# Design review of a nanobody against an Intestinimonas DUF3343 protein

The starting design is a 124-residue nanobody (VHH) that sits against one helix, and the loops near it, on a DUF3343 domain-containing protein from Intestinimonas. Every structure here is predicted, and every binding outcome is inferred from those predictions rather than measured.

Target sequence: MAPGMRGGGYLLLAFASTHAAMEAQRALSARLPVTVMPTLRQITAACGISLRVEARDQGVLAAALEEGAVPPGDYRLYWVQDGTPRPWPPTIEDQTEEGMRCP

Starting design: QVQLVESGGGLVQPGGSLRLSCAASGFTFSEHSMNWVRQPPGKGLEWVSGIFRKLRAAVYADSVEGRFTIIRDNDKKMVYLQMTSLKTEDTAVYYCAKDIIITSNEVILPPDHEGQGTQVTVSS

Folding the sequences together gives this model.
Amino acid sequence: MAPGMRGGGYLLLAFASTHAAMEAQRALSARLPVTVMPTLRQITAACGISLRVEARDQGVLAAALEEGAVPPGDYRLYWVQDGTPRPWPPTIEDQTEEGMRCP
Amino acid sequence: QVQLVESGGGLVQPGGSLRLSCAASGFTFSEHSMNWVRQPPGKGLEWVSGIFRKLRAAVYADSVEGRFTIIRDNDKKMVYLQMTSLKTEDTAVYYCAKDIIITSNEVILPPDHEGQGTQVTVSS
């Protein structure tokens, strides 16, 4: 169980290139508010520009990504709490209590 | 034809728990996002939670985070909503839906949505 995903946090998209970031900003801004910000130093990324999405819009972001609004290879998604980014969603290994490891 | 049948609603007291079920048929269940939305009395649709295939994650509205859990069973083609710590403001008709459209202003159900919903009433 990974608590701490509520209150005071936000979602951040980091990108492999400036082009990817700008295309994503254009695509997502049609759906929800996005804020351009510097990529946090804790994140290793080729592009120094990231997009911030507020926690209340996480459902809209998730739906937009599901529809392919941003190519899957163009971004990595983080939950940022108190300035500290964590990959979002956590990998199956990172959040597994039981997982679907049993055949 | 897409069919979604919600069940499990009822009358509960504040602080109580309830588990909603949604039986799905008529589409390739594992290939679609599945969502719960609700309609409080006299209000519009409100997105509650979803499981998104590409993100491999459950996502929740702020108002229910930490209290509700969405669960997907691809083998049985079922979606559940486990609700705990229920509040009077959770009173609504709850619907499950696939592939909804969410904007900053509204939730739009797919044109072929068929569910009747299940009533949850949280009252002293």

Numbering runs sequentially along each chain and follows no antibody scheme. The target helix spans Q58 to E67, and binder F52, in CDR2, lies across its A62, A63 and E66. Target E66 also touches binder S33 and K54 and forms hydrogen bonds with the backbone of binder R53 and K54, while binder L55 rests on target A62. At the other end of the helix, binder W47 covers target G59, and target Q58 meets binder V59 and the backbone of binder Y60. From CDR3, binder I102 reaches target V60 and A63. Off the helix, binder A57 touches P89 in a target loop.

Variant 1. With S33Y and F52L together, the design is less likely to bind, by the model. In the starting design, binder S33 touches target E66 and binder F52 spans target A62, A63 and E66. The variant cannot be placed reliably, so its contacts are unknown. Tyrosine may crowd a spot that suits serine, or leucine may cover the helix less well than a flat ring, but the edits cannot be judged separately. The starting design remains the current lead.

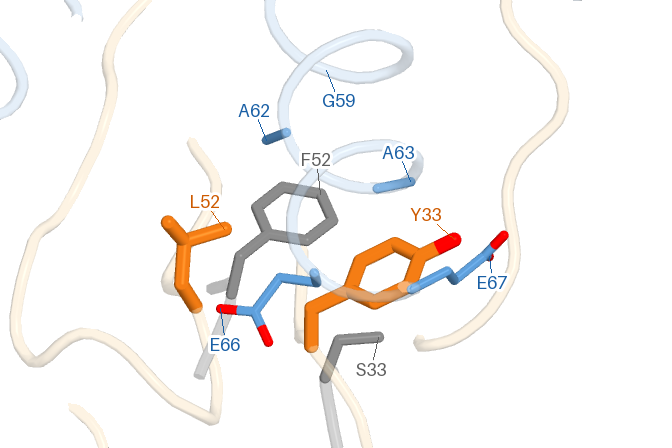
Binder edits S33Y and F52L, with old side chains in gray, new ones in orange, and target G59, A62, A63, E66 and E67 in blue. These views use one predicted model apiece and draw its polar contacts as dashes; some don't hold up in repeat predictions, and the text doesn't count them.

Variant 2. Pairing A57V with S104D decreases predicted affinity. Beforehand, binder A57 rests on target P89 and binder S104 only grazes target R31; afterward, no dependable pose emerges. An aspartate near an arginine might be expected to form a salt bridge, but nothing here supports one. Either the branched valine or the new charge could be responsible, and neither edit is kept.

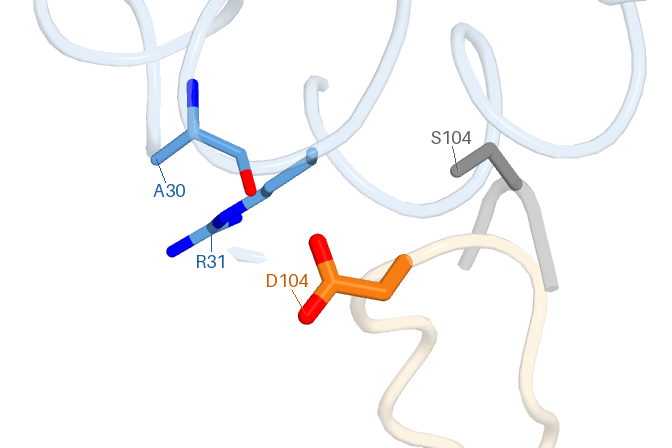
Binder edit S104D, shown with target A30 and R31.

Variant 3. I102L is predicted to be helpful. Binder I102 contacts target V60 and A63, and leucine keeps both while adding target G59. The two side chains are equal in size, but leucine branches farther from the backbone. That probably lets it spread over the shallow, nonpolar surface that glycine and alanine leave on the helix. This variant becomes the current lead.

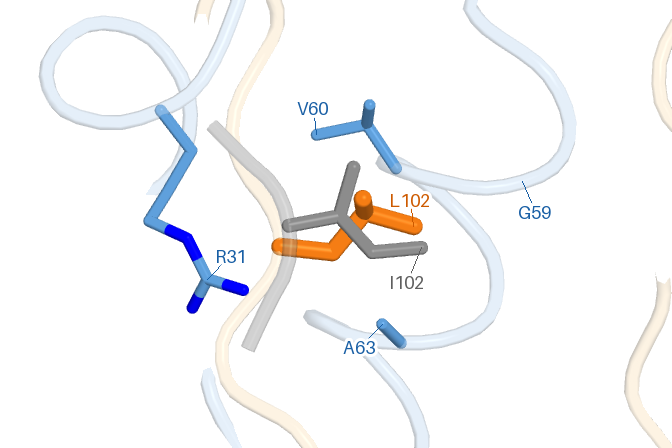
Binder edit I102L, shown with target R31, G59, V60 and A63.

Variant 4. L102R makes the design far less likely to bind, by the model. Binder L102 covers target G59, V60 and A63, whereas the arginine variant has no trustworthy placement. The likely difficulty is that this patch offers nothing to offset a buried positive charge, and nearby target R31 is positive too. Leucine stays.

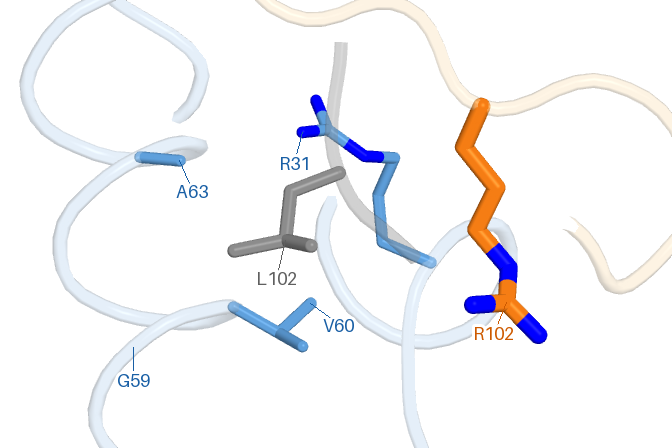
Binder edit L102R, laid onto the earlier design's pose, with target R31, G59, V60 and A63.

Variant 5. With S104W, predicted affinity decreases. In the current lead, binder S104 is more engaged than at the start: it shares a backbone-to-backbone hydrogen bond with target R31, and its hydroxyl bonds to the R31 backbone and to target D57. The tryptophan variant gives no reliable pose. A bulky indole presumably cannot replace a small hydroxyl in this polar arrangement, and serine is retained.

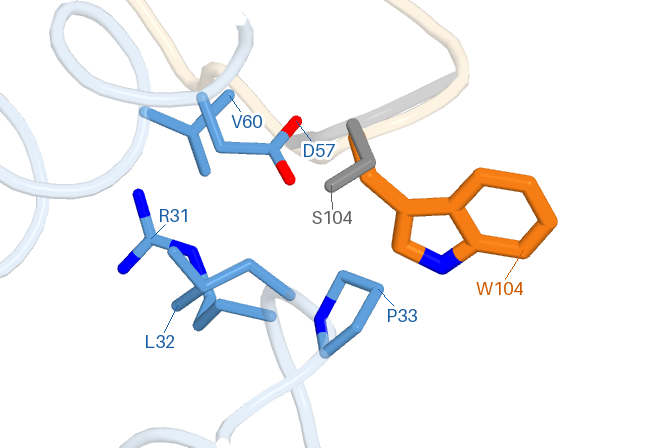
Binder edit S104W, shown with target R31, L32, P33, D57 and V60.

Variant 6. F52W is predicted to be very harmful. Binder F52 lies on target A62, A63 and E66, and with tryptophan there the model cannot settle on a complex. Both residues are aromatic, so size and shape are the likely issue. The larger ring may hold the binder off the helix and disturb the neighboring backbone bonds to target E66. The current lead is unchanged.

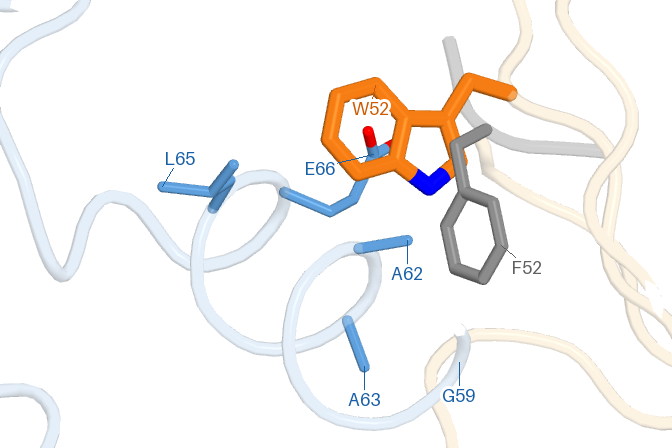
Binder edit F52W, laid onto the earlier design's pose, with target G59, A62, A63, L65 and E66.

Variant 7. I101R increases predicted affinity. Binder I101 only brushes target E67, while arginine forms a salt bridge with it. Elsewhere, binder L55 gains contact with target P89. The new arginine also comes close to the like charge of target R31, but the pairing with E67 appears to outweigh any repulsion. I101R joins I102L in the current lead.

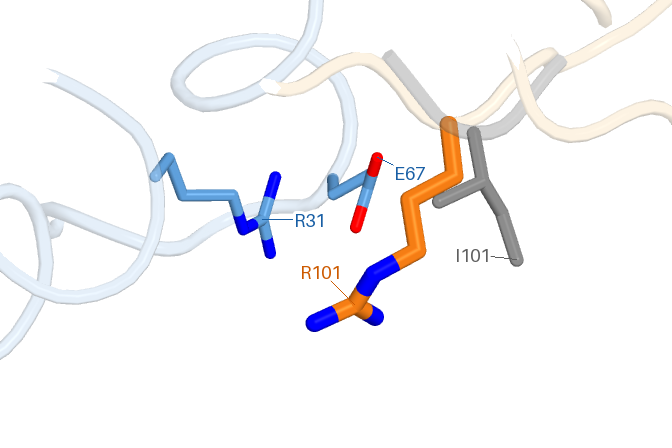
Binder edit I101R, shown with target R31 and E67.

Variant 8. When F52H is combined with T103F, predicted affinity decreases sharply. In the current lead, binder F52 covers target A62, A63 and E66, and binder T103 leans on target R31. The variant's placement is too uncertain to read. Histidine is smaller and more polar than phenylalanine and may suit the alanine surface poorly, although the added bulk at binder position 103 could also contribute. Both edits are dropped.

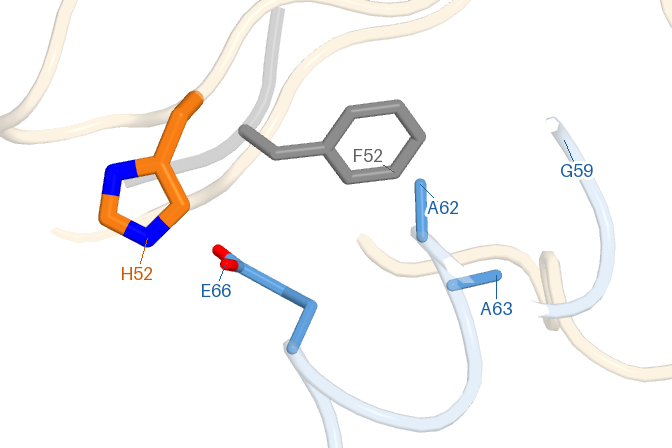
Binder edit F52H, laid onto the earlier design's pose, with target G59, A62, A63 and E66.

Variant 9. I100R leaves the design much less likely to bind, by the model. Binder I100 makes only glancing contact with target A63 and E67, and the variant yields no dependable complex, so the contacts do not explain so large a loss. The isoleucine may help shape CDR3, and it stays. The predicted benefit of arginine at binder position 101 does not extend to its neighbor.

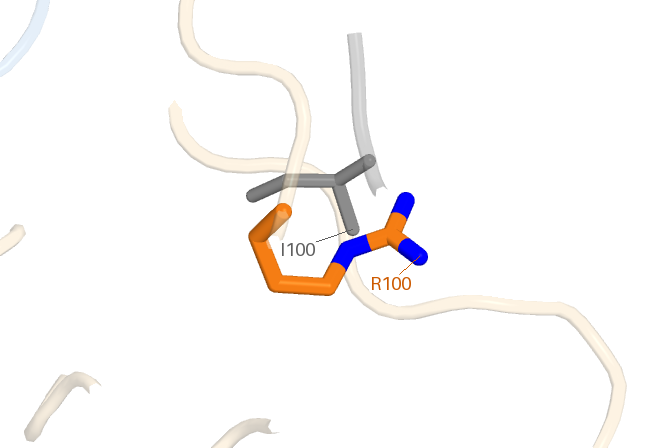
Binder edit I100R, with no target residue near enough to be drawn.

Variant 10. T103I is predicted to be harmful. Binder T103 sits against target R31, whereas isoleucine only skims target A30 and R31. Binder R101 gains packing against target E67, but binder S104 loses its hydrogen bond to target D57. The smaller, polar threonine may hold this stretch of CDR3 where S104 can make that bond. The edit is not carried forward.

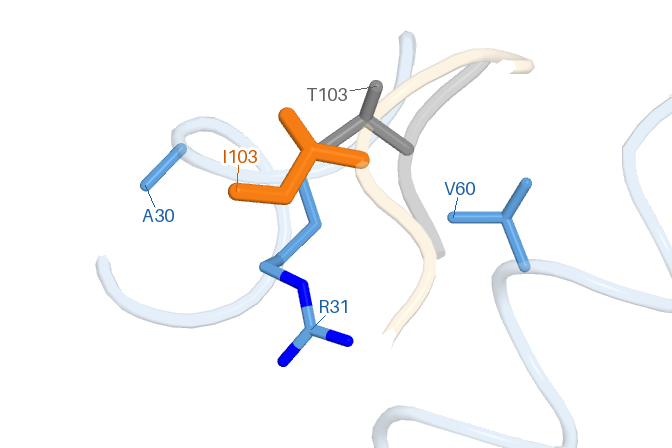
Binder edit T103I, shown with target A30, R31 and V60.

Variant 11. S33N and R53V together make the design more likely to bind, by the model. Binder N33 touches target E66 as serine did, and binder V53 keeps the backbone hydrogen bond to it, which evidently needs no arginine side chain. The pose shifts: binder L55 leaves target P89 and gains packing and a backbone hydrogen bond with target E66, while binder V59 reaches target A62. A closer fit along the helix may explain the gain, though neither edit can be credited alone. Both enter the current lead.

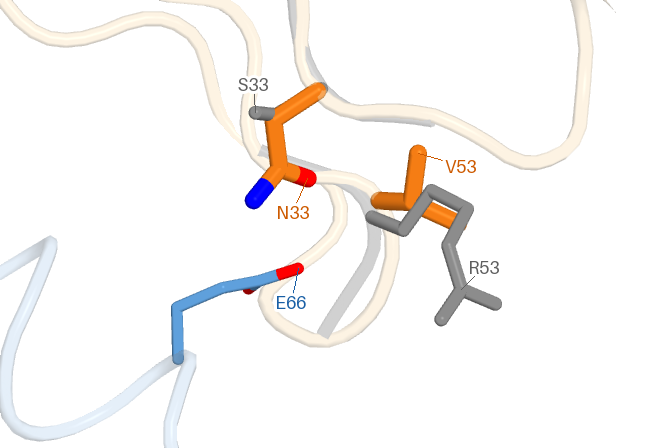
Binder edits S33N and R53V, with the old binder laid onto the new pose beside target E66.

Variant 12. The combination of N33D and R101G is predicted to be very harmful. In the current lead, binder N33 touches target E66, and binder R101 pairs with target E67 while lying near target R31. No credible pose is found for the variant. Aspartate would put a negative charge beside E66, while glycine removes the salt bridge and may loosen CDR3. Both edits plausibly suit this acidic end of the helix poorly, but their shares are unknown, and neither is kept.

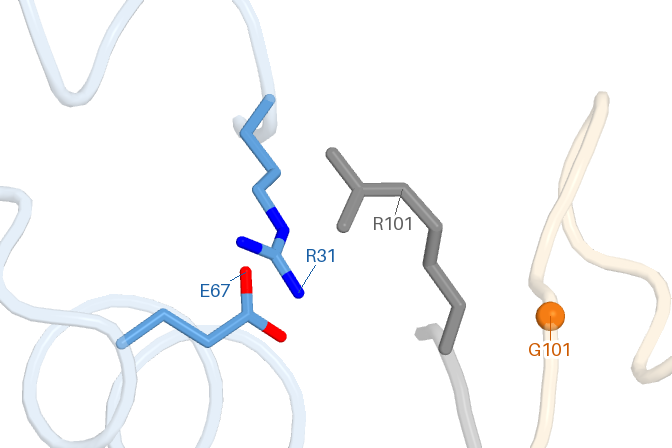
Binder edit R101G, laid onto the earlier design's pose, with target R31 and E67.

Variant 13. R56Y decreases predicted affinity. Binder R56 scarcely reaches target I92, and tyrosine instead lies against target E93. Across the interface, binder S104 loses its backbone-to-backbone bond with target R31. The new peripheral contact apparently does not make up for that, and removing a positive charge near target E93 may also cost something. The current lead keeps R56.

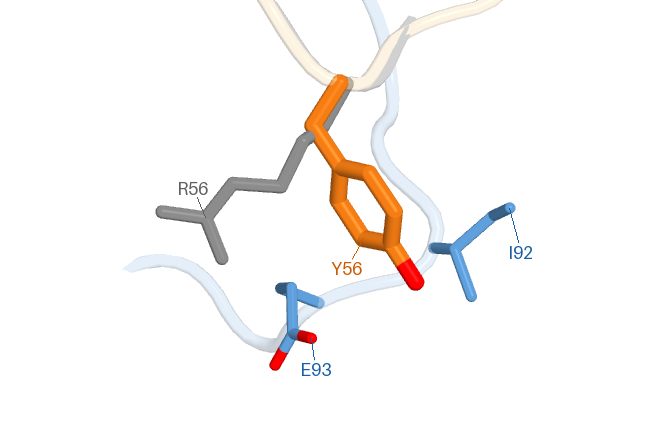
Binder edit R56Y, shown with target I92 and E93.

Variant 14. With F52W and L102K, the design is far less likely to bind, by the model. Binder F52 covers target A62, A63 and E66, while binder L102 covers target G59, V60 and A63 and, in the current lead, bonds through its backbone to target R31. The variant cannot be positioned with confidence. The result agrees with variants 6 and 4, which suggest that a larger ring at 52 and a positive charge at 102 are each unfavorable, although lysine is not tested alone. Neither edit is retained.

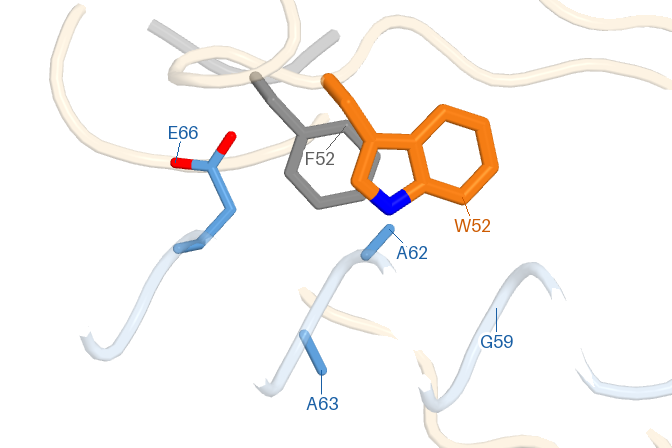
Binder edit F52W, shown with target G59, A62, A63 and E66.

Variant 15. L102I with I108V is predicted to be harmful. Isoleucine at binder position 102 keeps the backbone bond to target R31 and the contacts with target V60 and A63, but loses target G59. Binder position 108 has no consistent target contact with either side chain. The pose shifts, costing binder L55 its packing on target E66 and binder S104 its backbone-to-backbone bond with target R31. Variant 3 points to the return to isoleucine as a likely cause, though an indirect effect of I108V remains possible. The current lead stands.

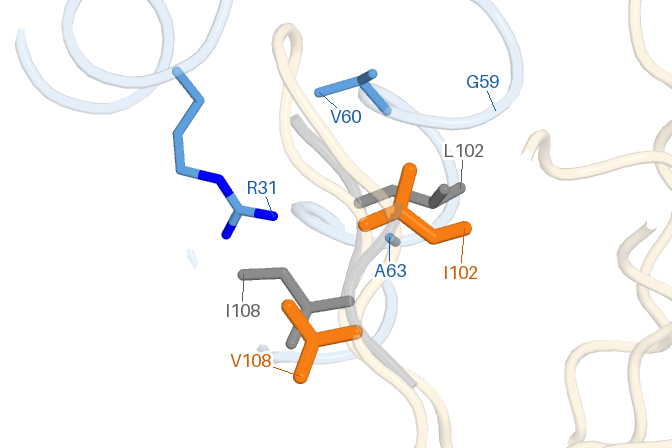
Binder edits L102I and I108V, shown with target R31, G59, V60 and A63.

Variant 16. After A57M, predicted affinity decreases. Binder A57 touches target P89, and methionine extends that contact to target W88. However, the pose shifts: binder R101 moves away from target R31 and loses its salt bridge to target E67, and binder L102 comes off target A63. The longer side chain seems to gain contact with the loop at the expense of the helix. Alanine stays.

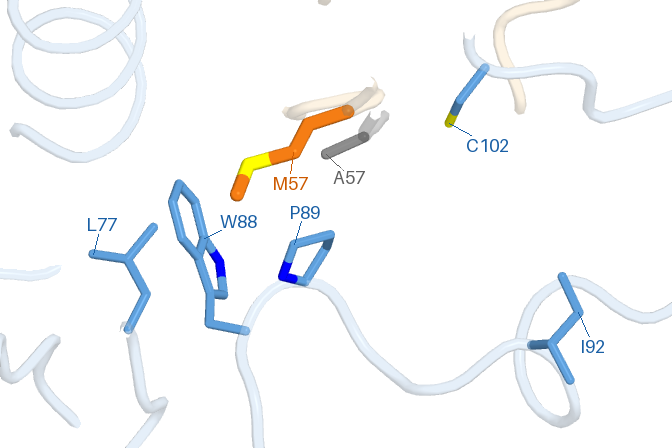
Binder edit A57M, shown with target L77, W88, P89, I92 and C102.

The best design overall is variant 11, which carries S33N, R53V, I101R and I102L. By the model it is far more likely to bind than the starting design, and its interface is predicted with moderate confidence.

Final design: QVQLVESGGGLVQPGGSLRLSCAASGFTFSEHNMNWVRQPPGKGLEWVSGIFVKLRAAVYADSVEGRFTIIRDNDKKMVYLQMTSLKTEDTAVYYCAKDIRLTSNEVILPPDHEGQGTQVTVSS

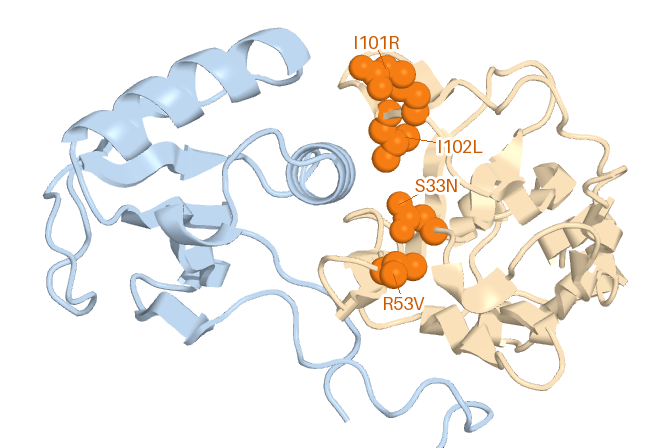
The whole final complex, with the target in pale blue, the binder in pale orange, and the side chains that differ from the start as orange spheres.

The predictions favor a binder that covers the target's Q58 to E67 helix with closely fitted nonpolar side chains. Phenylalanine at binder position 52 suits target A62, A63 and E66, and leucine at binder position 102 suits target G59, V60 and A63. Binder W47, V59 and Y60 hold the start of the helix, although no variant tests them.

Around that core, the predictions favor specific polar contacts. Arginine at binder position 101 pairs with target E67, and the backbone of binder residues 53 to 55 bonds to target E66, with N33 and V53 favored as a pair. Small hydroxyl side chains, threonine at binder position 103 and serine at 104, suit the region around target R31 and D57.

The predictions argue against a larger ring at binder position 52, a positive charge at 102, arginine in place of I100, and larger hydrophobic residues at 103 or 104. Making the binder more negative near target E66 and E67 also looks unfavorable, on the evidence of paired edits. New contacts with the target's W88 to E93 loop, made from binder positions 56 or 57, are not favored when they come with the loss of CDR3 contacts to the helix or to target R31.